Fitting a nanobody to the spider toxin Hi1a

A small, cysteine-rich toxin offers a binder little oily surface to bury. The site considered here, on Pi-hexatoxin-Hi1a from the spider Hadronyche infensa, consists mostly of loops, with acidic and basic side chains crowded beside a modest nonpolar patch. Polar groups on such a surface are already well served by water, so a binder has to replace the hydrogen bonds it displaces.

The target sequence is: NECIRKWLSCVDRKNDCCEGLECYKRRHSFEVCVPIPGFCLVKWKQCDGRERDCCAGLECWKRSGNKSSVCAPIT

The starting binder is a nanobody with this sequence: QVQLQESGGGLVQPGGSLRLSCAASGFTHSIKYERWYRQAPGEEREFVAFIQTKDGQTNYADSVKGRFTISRDNGKNTLYLQMNSLKPEDTAVYFCVANYSKSYSSWGQGTQVTVSS

Co-folded model of the target and the binder:
């Protein structure tokens, strides 16, 4: 059940793009998962691998002793 | 499925204001994100504004920041775009888009906004 990451093919899995991505058919090409324009990760959402995607006013904060990072308010 | 219907477009003079509405029907409790796009004749579609349904977080294209406001009335399942300080460059057909469930999306039919003297 792994979601399809950015720029990867979604031809047979049009509904399986990761959050913030949508399956888009480029001219003369396969459908691929592309960023939804304007999308951002809200407060406390996991941001590992997507550190730049937190909404304005948030930054991707790496928690001590944990693998996951979350979007947290910039202090 | 989610169905979307835009309204509120029209002719307005430069400096004027309009409020667009986008009424959603169908499987509306699954809507995660909503967006406005616009398209002028002969141009590519342009992102305008984005809202997250759950917590109301918004993003805007640089060309409309400070002039346009996206909002949502969850009780009415209606998305709004308040457009102030309109310029001729804002002339376009405006489309609302809803992203729902996993990665489904629905588009409205569009409403024309014309800013002209």
């Amino acid at each position: 059940n792994e979601c399809i990451r950015k720029w990867l093919s979604c031809v047979d899995r049009k509904n399986d793009c990761c959050e913030g991505l949508e399956c888009y058919k480029r001219r003369h090409s396969f459908e691929v998962c592309v960023p939804i324009p304007g999308f951002c990760l809200v407060k406390w959402k996991q941001c590992d691998g997507r550190e730049r995607d937190c909404c304005a006013g948030l930054e991707c904060w790496k928690r001590s002793g944990n693998k996951s990072s979350v979007c947290a308010p910039i202090t | 499925q989610v169905q979307l219907q835009e309204s509120g477009g029209g002719l307005v003079q430069p400096g004027g204001s309009l409020r667009l509405s986008c009424a959603a029907s169908g499987f509306t409790h699954s809507i995660k994100y909503e967006r406005w796009y616009r398209q002028a004749p002969g141009e590519e579609r342009e992102f305008v504004a984005f809202i997250q349904t759950k917590d109301g977080q918004t993003n805007y294209a640089d060309s409309v920041k400070g002039r346009f406001t996206i909002s949502r009335d969850n009780g009415k399942n209606t998305l709004y775009l308040q457009m102030n300080s309109l310029k001729p460059e804002d002339t376009a057909v405006y489309f609302c888009v809803a992203n729902y469930s996993k990665s489904y999306s629905s588009w409205g039919q569009g409403t024309q906004v014309t800013v002209s003297s």

Residues are numbered sequentially along each chain, without an antibody numbering scheme. All structures and effects on binding described here are computed predictions, and none is a measurement.

In the starting model, the binder's Tyr33 and Arg35 in CDR1, Tyr37 and Phe47 in the framework, and Phe50 in CDR2 cover the target stretch from Ile36 to Phe39. Tyr33 also hydrogen bonds to the target's Glu19, and Arg35 forms a salt bridge with its Glu22. In CDR2, Gln52 and Asn59 bond to the target backbone, while Ser103 and Tyr104 in CDR3 meet the target's Asn15. Each trial mutates the best design so far, called the parent sequence, and is compared with it.

Trial 1 combines H29S in CDR1 with S105D in CDR3, and predicted affinity increases. Neither histidine nor serine at position 29 keeps hold of the target. Ser105 only grazes the target's Glu22, and Asp105 puts a like charge near it, which would ordinarily be a cost. Elsewhere, though, the binder's Tyr37 gains a hydrogen bond to Glu22, its Arg45 a salt bridge to the same residue, and its Glu44 a hydrogen bond to the target's Tyr24. These framework contacts may outweigh the loss of the Tyr33 bond to Glu19 and of Ser103's packing on Asn15. Both mutations are kept, with no way to divide the credit.

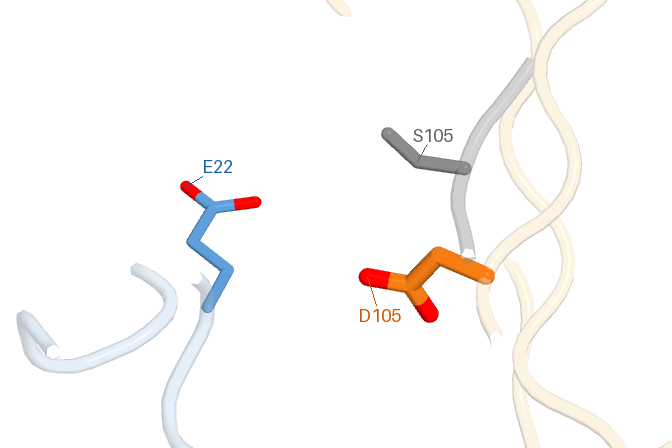
S105D beside the target's Glu22, with the old side chain in gray, the new one in orange and target residues in blue. Dashes in these pictures mark polar contacts in a single prediction; the text follows the consensus of the predictions, so the two can differ.

Trial 2 makes K102R in CDR3 and scores above the parent sequence. Lys102 has no lasting contact, whereas Arg102 forms a salt bridge with the target's Asp16, hydrogen bonds to the backbone of Asn1 and rests against Cys3 and Asp16. Its neighbor Ser103 gains backbone bonds to the target's Lys14 and Asn15. Arginine's flat guanidinium group can donate hydrogen bonds in several directions, which probably compensates for sitting near the target's Arg13. The mutation carries forward.

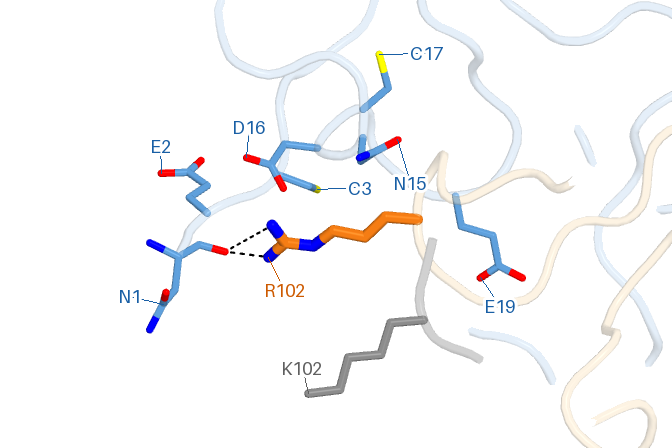
K102R near the target's Asn1, Cys3 and Asp16, with the old binder laid onto the new pose.

With R102Y in trial 3, predicted affinity decreases. Tyrosine only brushes the target's Cys3 and Cys17 and cannot supply the salt bridge to Asp16. Ser103 also loses backbone bonds to Lys14, Asn15 and Cys17, suggesting that arginine helps seat the adjoining part of CDR3. Arg102 stays.

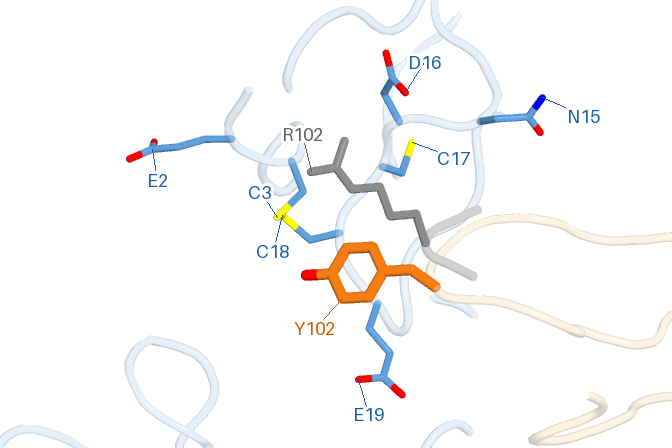
R102Y beside the target's Cys3, Asp16 and Cys17.

Trial 4 pairs D55L in CDR2 with S103R and scores far below the parent sequence. Leu55 lies against the target's Val42, as the aspartate does. The larger change is at 103, where serine hydrogen bonds along the target backbone from Lys14 to Cys17. Arg103 trades those bonds for a salt bridge with Asp16, while the binder's Arg102 loses Asn1 and Cys3 and its Gln57 loses a bond to the target's Ala56. A new salt bridge appears to be poor payment for a close backbone fit, although Leu55 may share the blame.

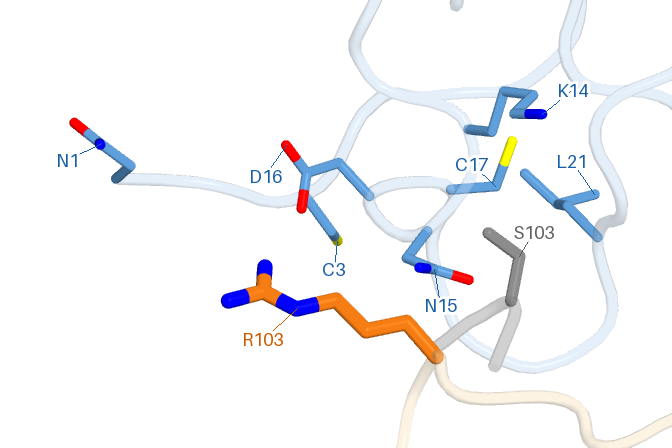
S103R at the target loop from Lys14 to Cys17.

Trial 5 tests D55F with S103V, and predicted affinity falls sharply. The complex has no reliable pose, so new contacts cannot be read. Valine lacks the hydroxyl that serine offers the target backbone, and phenylalanine adds considerable bulk beside the target's Val42. Either could be responsible.

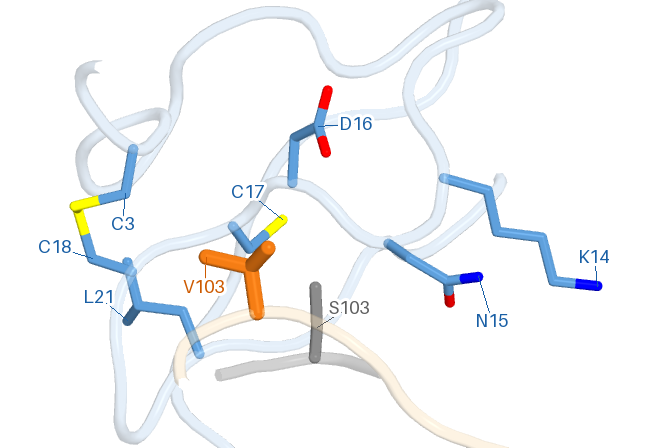
S103V with the target's Lys14, Asn15, Asp16 and Cys17.

In trial 6, R35S and S103T together score far below the parent sequence, again without a dependable pose. Serine at 35 is too short and lacks the charge to reproduce arginine's salt bridge with the target's Glu22 and its packing on Ile36. Threonine keeps a hydroxyl at 103 but adds a methyl group close to the target backbone. Separate parts of the interface change at once, so the cause is unresolved.

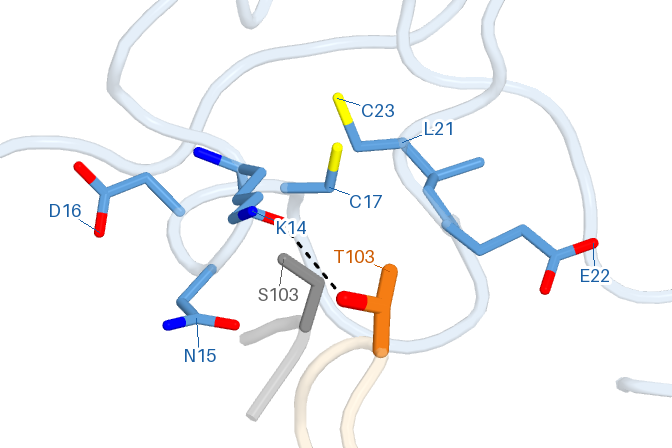
S103T near the target's Asn15, Cys17 and Leu21.

Trial 7 introduces Y33K and R35K in CDR1, and predicted affinity drops steeply. In the parent sequence, Tyr33 bonds to the backbone of the target's Gly20 and covers Ile36 and Phe39, while Arg35 pairs with Glu22. The variant cannot be placed with confidence. Lysines supply positive charge, but they are plausibly poor substitutes for flat groups that both pack and hydrogen bond.

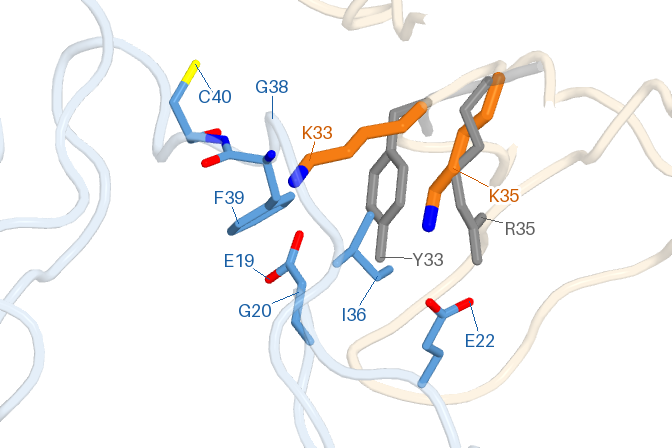
Y33K and R35K near the target's Gly20, Glu22, Ile36 and Phe39, with the variant laid onto the earlier design's pose.

S103T returns in trial 8, now with Y104L, and the pair scores far below the parent sequence. Leu104 packs against the target's Asn15 just as tyrosine does. Thr103 still touches Asn15 and Cys17, but of serine's hydrogen bonds it retains only a link to the Asn15 backbone. The binder's Arg102 lets go of Asn1 and Cys3, and Tyr33 loses Gly20. The contacts suggest that even an extra methyl group crowds position 103, though the mutations are not separated.

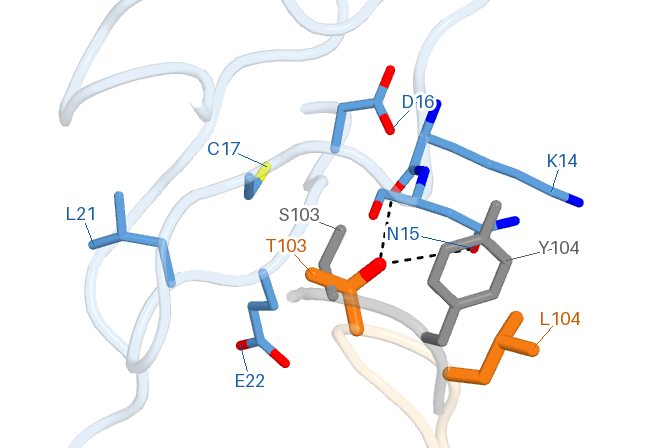
S103T and Y104L beside the target's Asn15, Asp16 and Cys17.

Trial 9 makes S101G in CDR3, and predicted affinity increases. Neither residue has a steady contact with the target, so the contacts do not explain the gain. Glycine allows backbone angles that serine disfavors, which might help the neighboring residues settle. Gly101 joins the parent sequence.

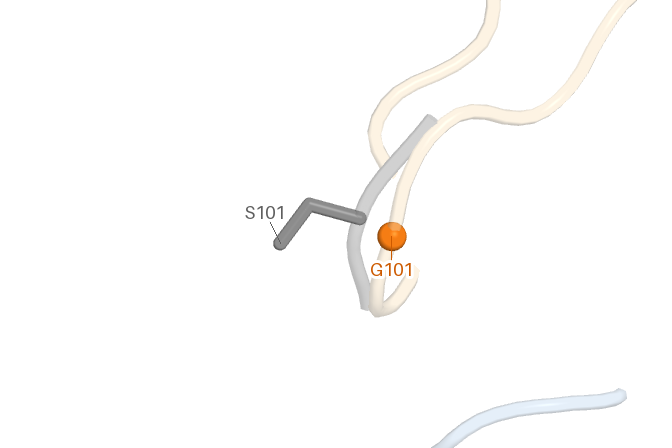
S101G, with no target residue close enough to be drawn.

For Q57F with S103F in trial 10, the decrease in predicted affinity is large. In CDR2, Phe57 lies on the target's Cys40 and Cys55 but gives up glutamine's hydrogen bond to the Ala56 backbone. Phe103 abandons serine's bonds and packs on Cys3 and Asp16, which Arg102 no longer rests against. Both rings find a surface, apparently at the expense of better polar interactions.

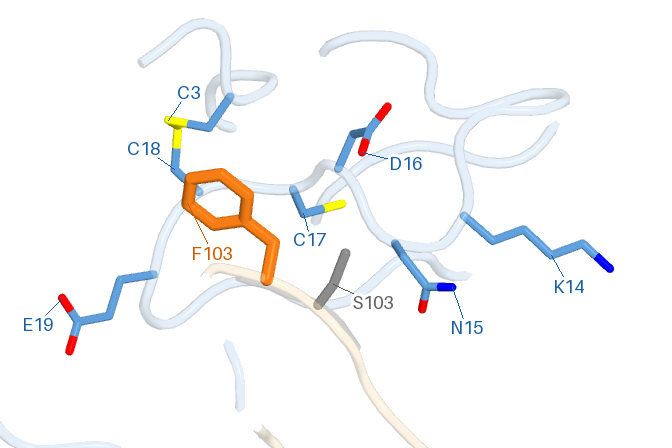
S103F near the target's Cys3, Asp16 and Cys17.

Trial 11, R102A with Y104F, scores far below the parent sequence. Phe104 preserves the packing on the target's Asn15, but Ala102 loses all of arginine's contacts and merely skims Glu19. Ser103 loses its backbone-to-backbone bonds with Asn15 and Cys17, and Tyr33 its bond to Gly20. The resemblance to trial 3 makes the missing arginine the likelier cause.

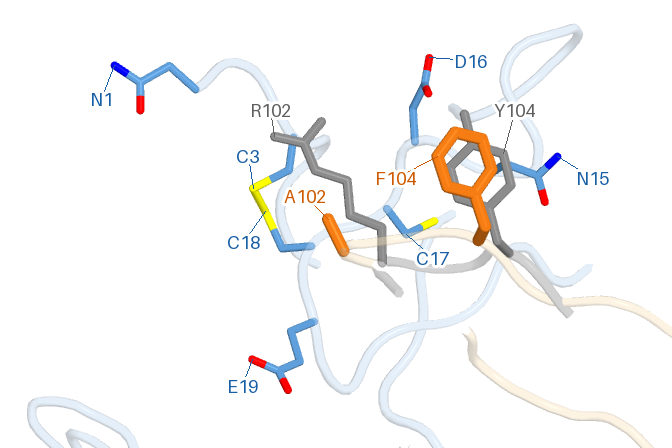
R102A and Y104F near the target's Asn15, Asp16 and Glu19.

Trial 12 makes Q52G alone, and predicted affinity decreases greatly. In CDR2, Gln52 hydrogen bonds to the backbone of the target's Cys40 and leans on Val42, and glycine does neither. The side chain's reach and amide group both seem useful here, and glycine may also loosen the loop.

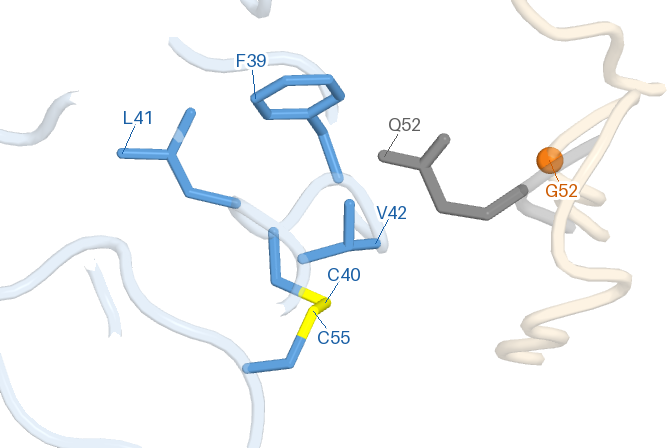
Q52G beside the target's Cys40 and Val42.

F50Q, the only mutation in trial 13, scores far below the parent sequence and leaves the pose uncertain. In CDR2, Phe50 lies over the target's Gly38 and Phe39. Because glycine has no side chain, a ring can sit flat against its backbone, and a flexible, polar glutamine probably cannot provide the same cover.

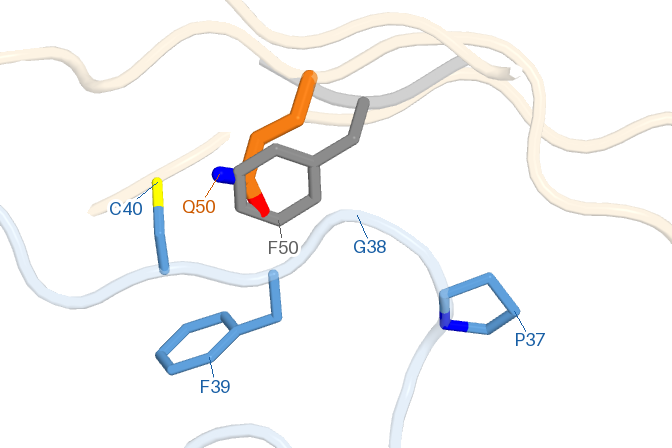
F50Q next to the target's Pro37, Gly38 and Phe39.

Trial 14 combines Q52T with R102D, and predicted affinity declines steeply. No trustworthy pose emerges. Threonine may be too short to reach the target's Cys40 backbone, and aspartate brings a negative charge to the position that pairs with Asp16. Single mutations have already shown both positions to be sensitive.

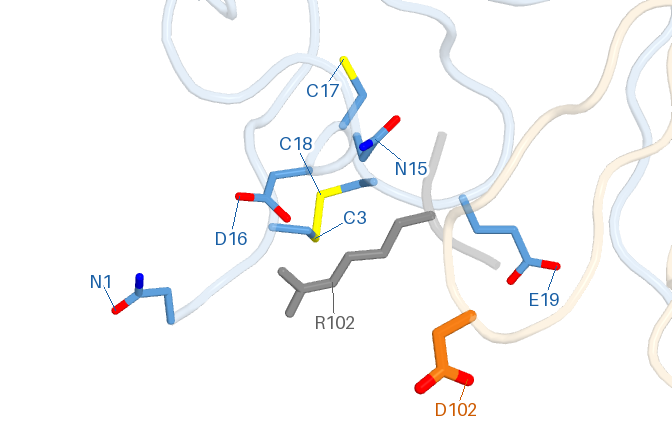
R102D near the target's Asn1, Cys3 and Asp16, with the variant laid onto the earlier design's pose.

In trial 15, D55T and Q57D score far below the parent sequence, and the model cannot settle on an arrangement. The original residues touch the target's Val42, Cys55 and Ala56. Aspartate is shorter than glutamine and lacks its hydrogen bond donor, so it may miss the Ala56 backbone. Moving the negative charge from 55 to 57 could also matter.

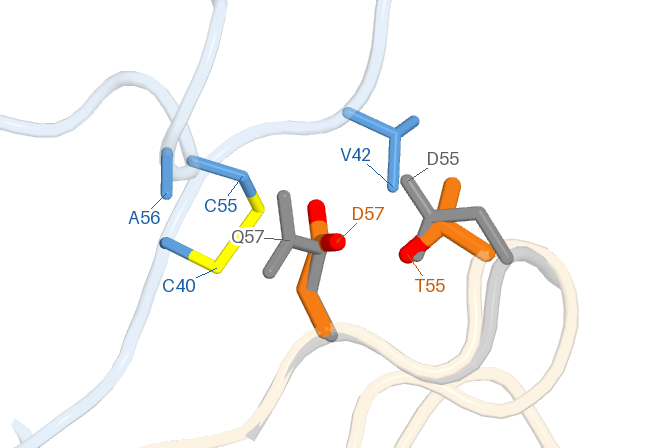
D55T and Q57D near the target's Val42, Cys55 and Ala56, with the variant laid onto the earlier design's pose.

Trial 16 restores lysine with R102K, and predicted affinity decreases. Lys102 makes only glancing contact with the target's Asn15, Cys17 and Glu19 and forms no salt bridge with Asp16. Ser103 again loses its backbone pairing with Asn15 and Cys17. Since the charge is unchanged, this supports the reading from trial 2 that arginine's shape and hydrogen bonding matter.

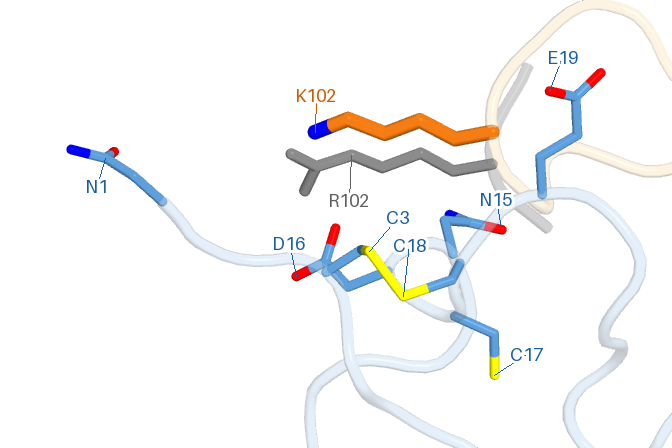
R102K beside the target's Asn15, Asp16, Cys17 and Glu19.

Trial 17 joins F50Y to D105V and scores far below the parent sequence. Tyr50 keeps the contacts with the target's Gly38 and Phe39 and adds Ile36, while Val105 removes the like charge near Glu22. Both look harmless locally, and the binder's Tyr37 even gains packing on Pro37. However, Tyr37 loses its hydrogen bond to Glu22, Glu44 its bond to Tyr24, and Tyr33 its bond to Gly20. Either mutation may shift the binder enough to undo them.

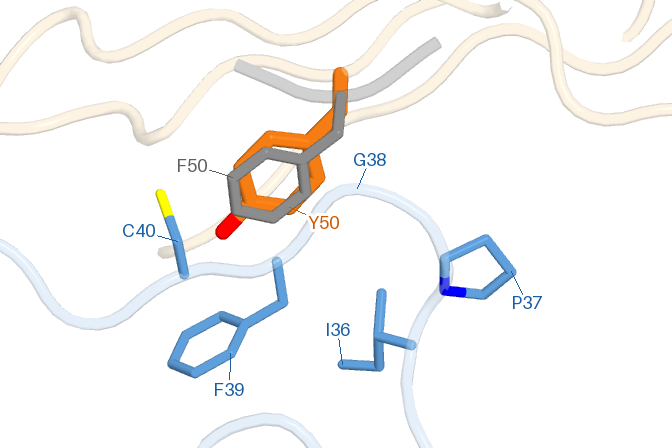
F50Y with the target's Ile36, Gly38 and Phe39.

With D55E and Y104K in trial 18, predicted affinity increases. Glu55 packs on the target's Val42 and Lys104 on its Asn15, the same partners as before, so the contacts leave the gain unexplained. Both side chains can lay a hydrocarbon stem against the target while keeping a charged tip in water, which may suit these positions. The two are kept together.

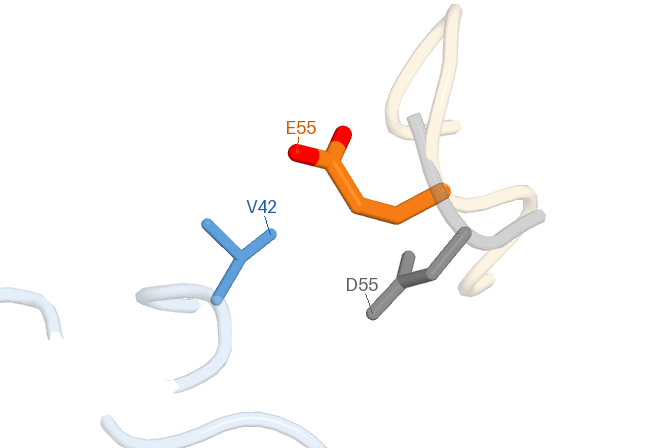
D55E beside the target's Val42.

The best design overall carries H29S, D55E, S101G, K102R, Y104K and S105D. It scores far above the starting nanobody, and its interface is predicted with confidence.

Its sequence is: QVQLQESGGGLVQPGGSLRLSCAASGFTSSIKYERWYRQAPGEEREFVAFIQTKEGQTNYADSVKGRFTISRDNGKNTLYLQMNSLKPEDTAVYFCVANYGRSKDSWGQGTQVTVSS

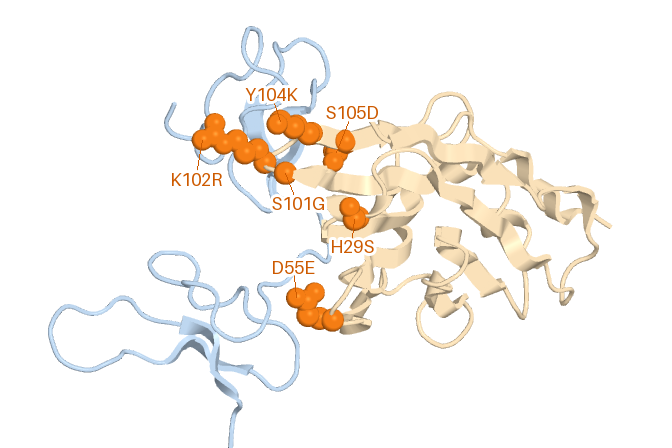
The whole final complex, with the target in pale blue, the binder in pale orange and side chains that differ from the start as orange spheres.

The predictions favor a binder that combines aromatic cover with closely fitted hydrogen bonds to the target backbone. In CDR3, they prefer arginine at 102, reaching the target's Asp16 and Asn1, with glycine before it and a small serine at 103 against Lys14 to Cys17. Every larger residue tried at 103 belongs to a much lower-scoring variant, though always alongside another mutation. In CDR2, the favored residues are phenylalanine at 50 over the target's Gly38 and Phe39, and glutamine at 52 reaching Cys40. The binder's Gln57, Asn59 and Tyr33 add further backbone bonds, while its Arg35, Tyr37 and Arg45 surround the target's Glu22. Positions 55 and 104 accept long, charged side chains, at least as a pair.

The changes to avoid, by these predictions, are replacing Arg102 even with lysine, crowding position 103, removing the ring at 50 or the side chain at 52, and trading backbone hydrogen bonds for extra nonpolar packing or a new salt bridge.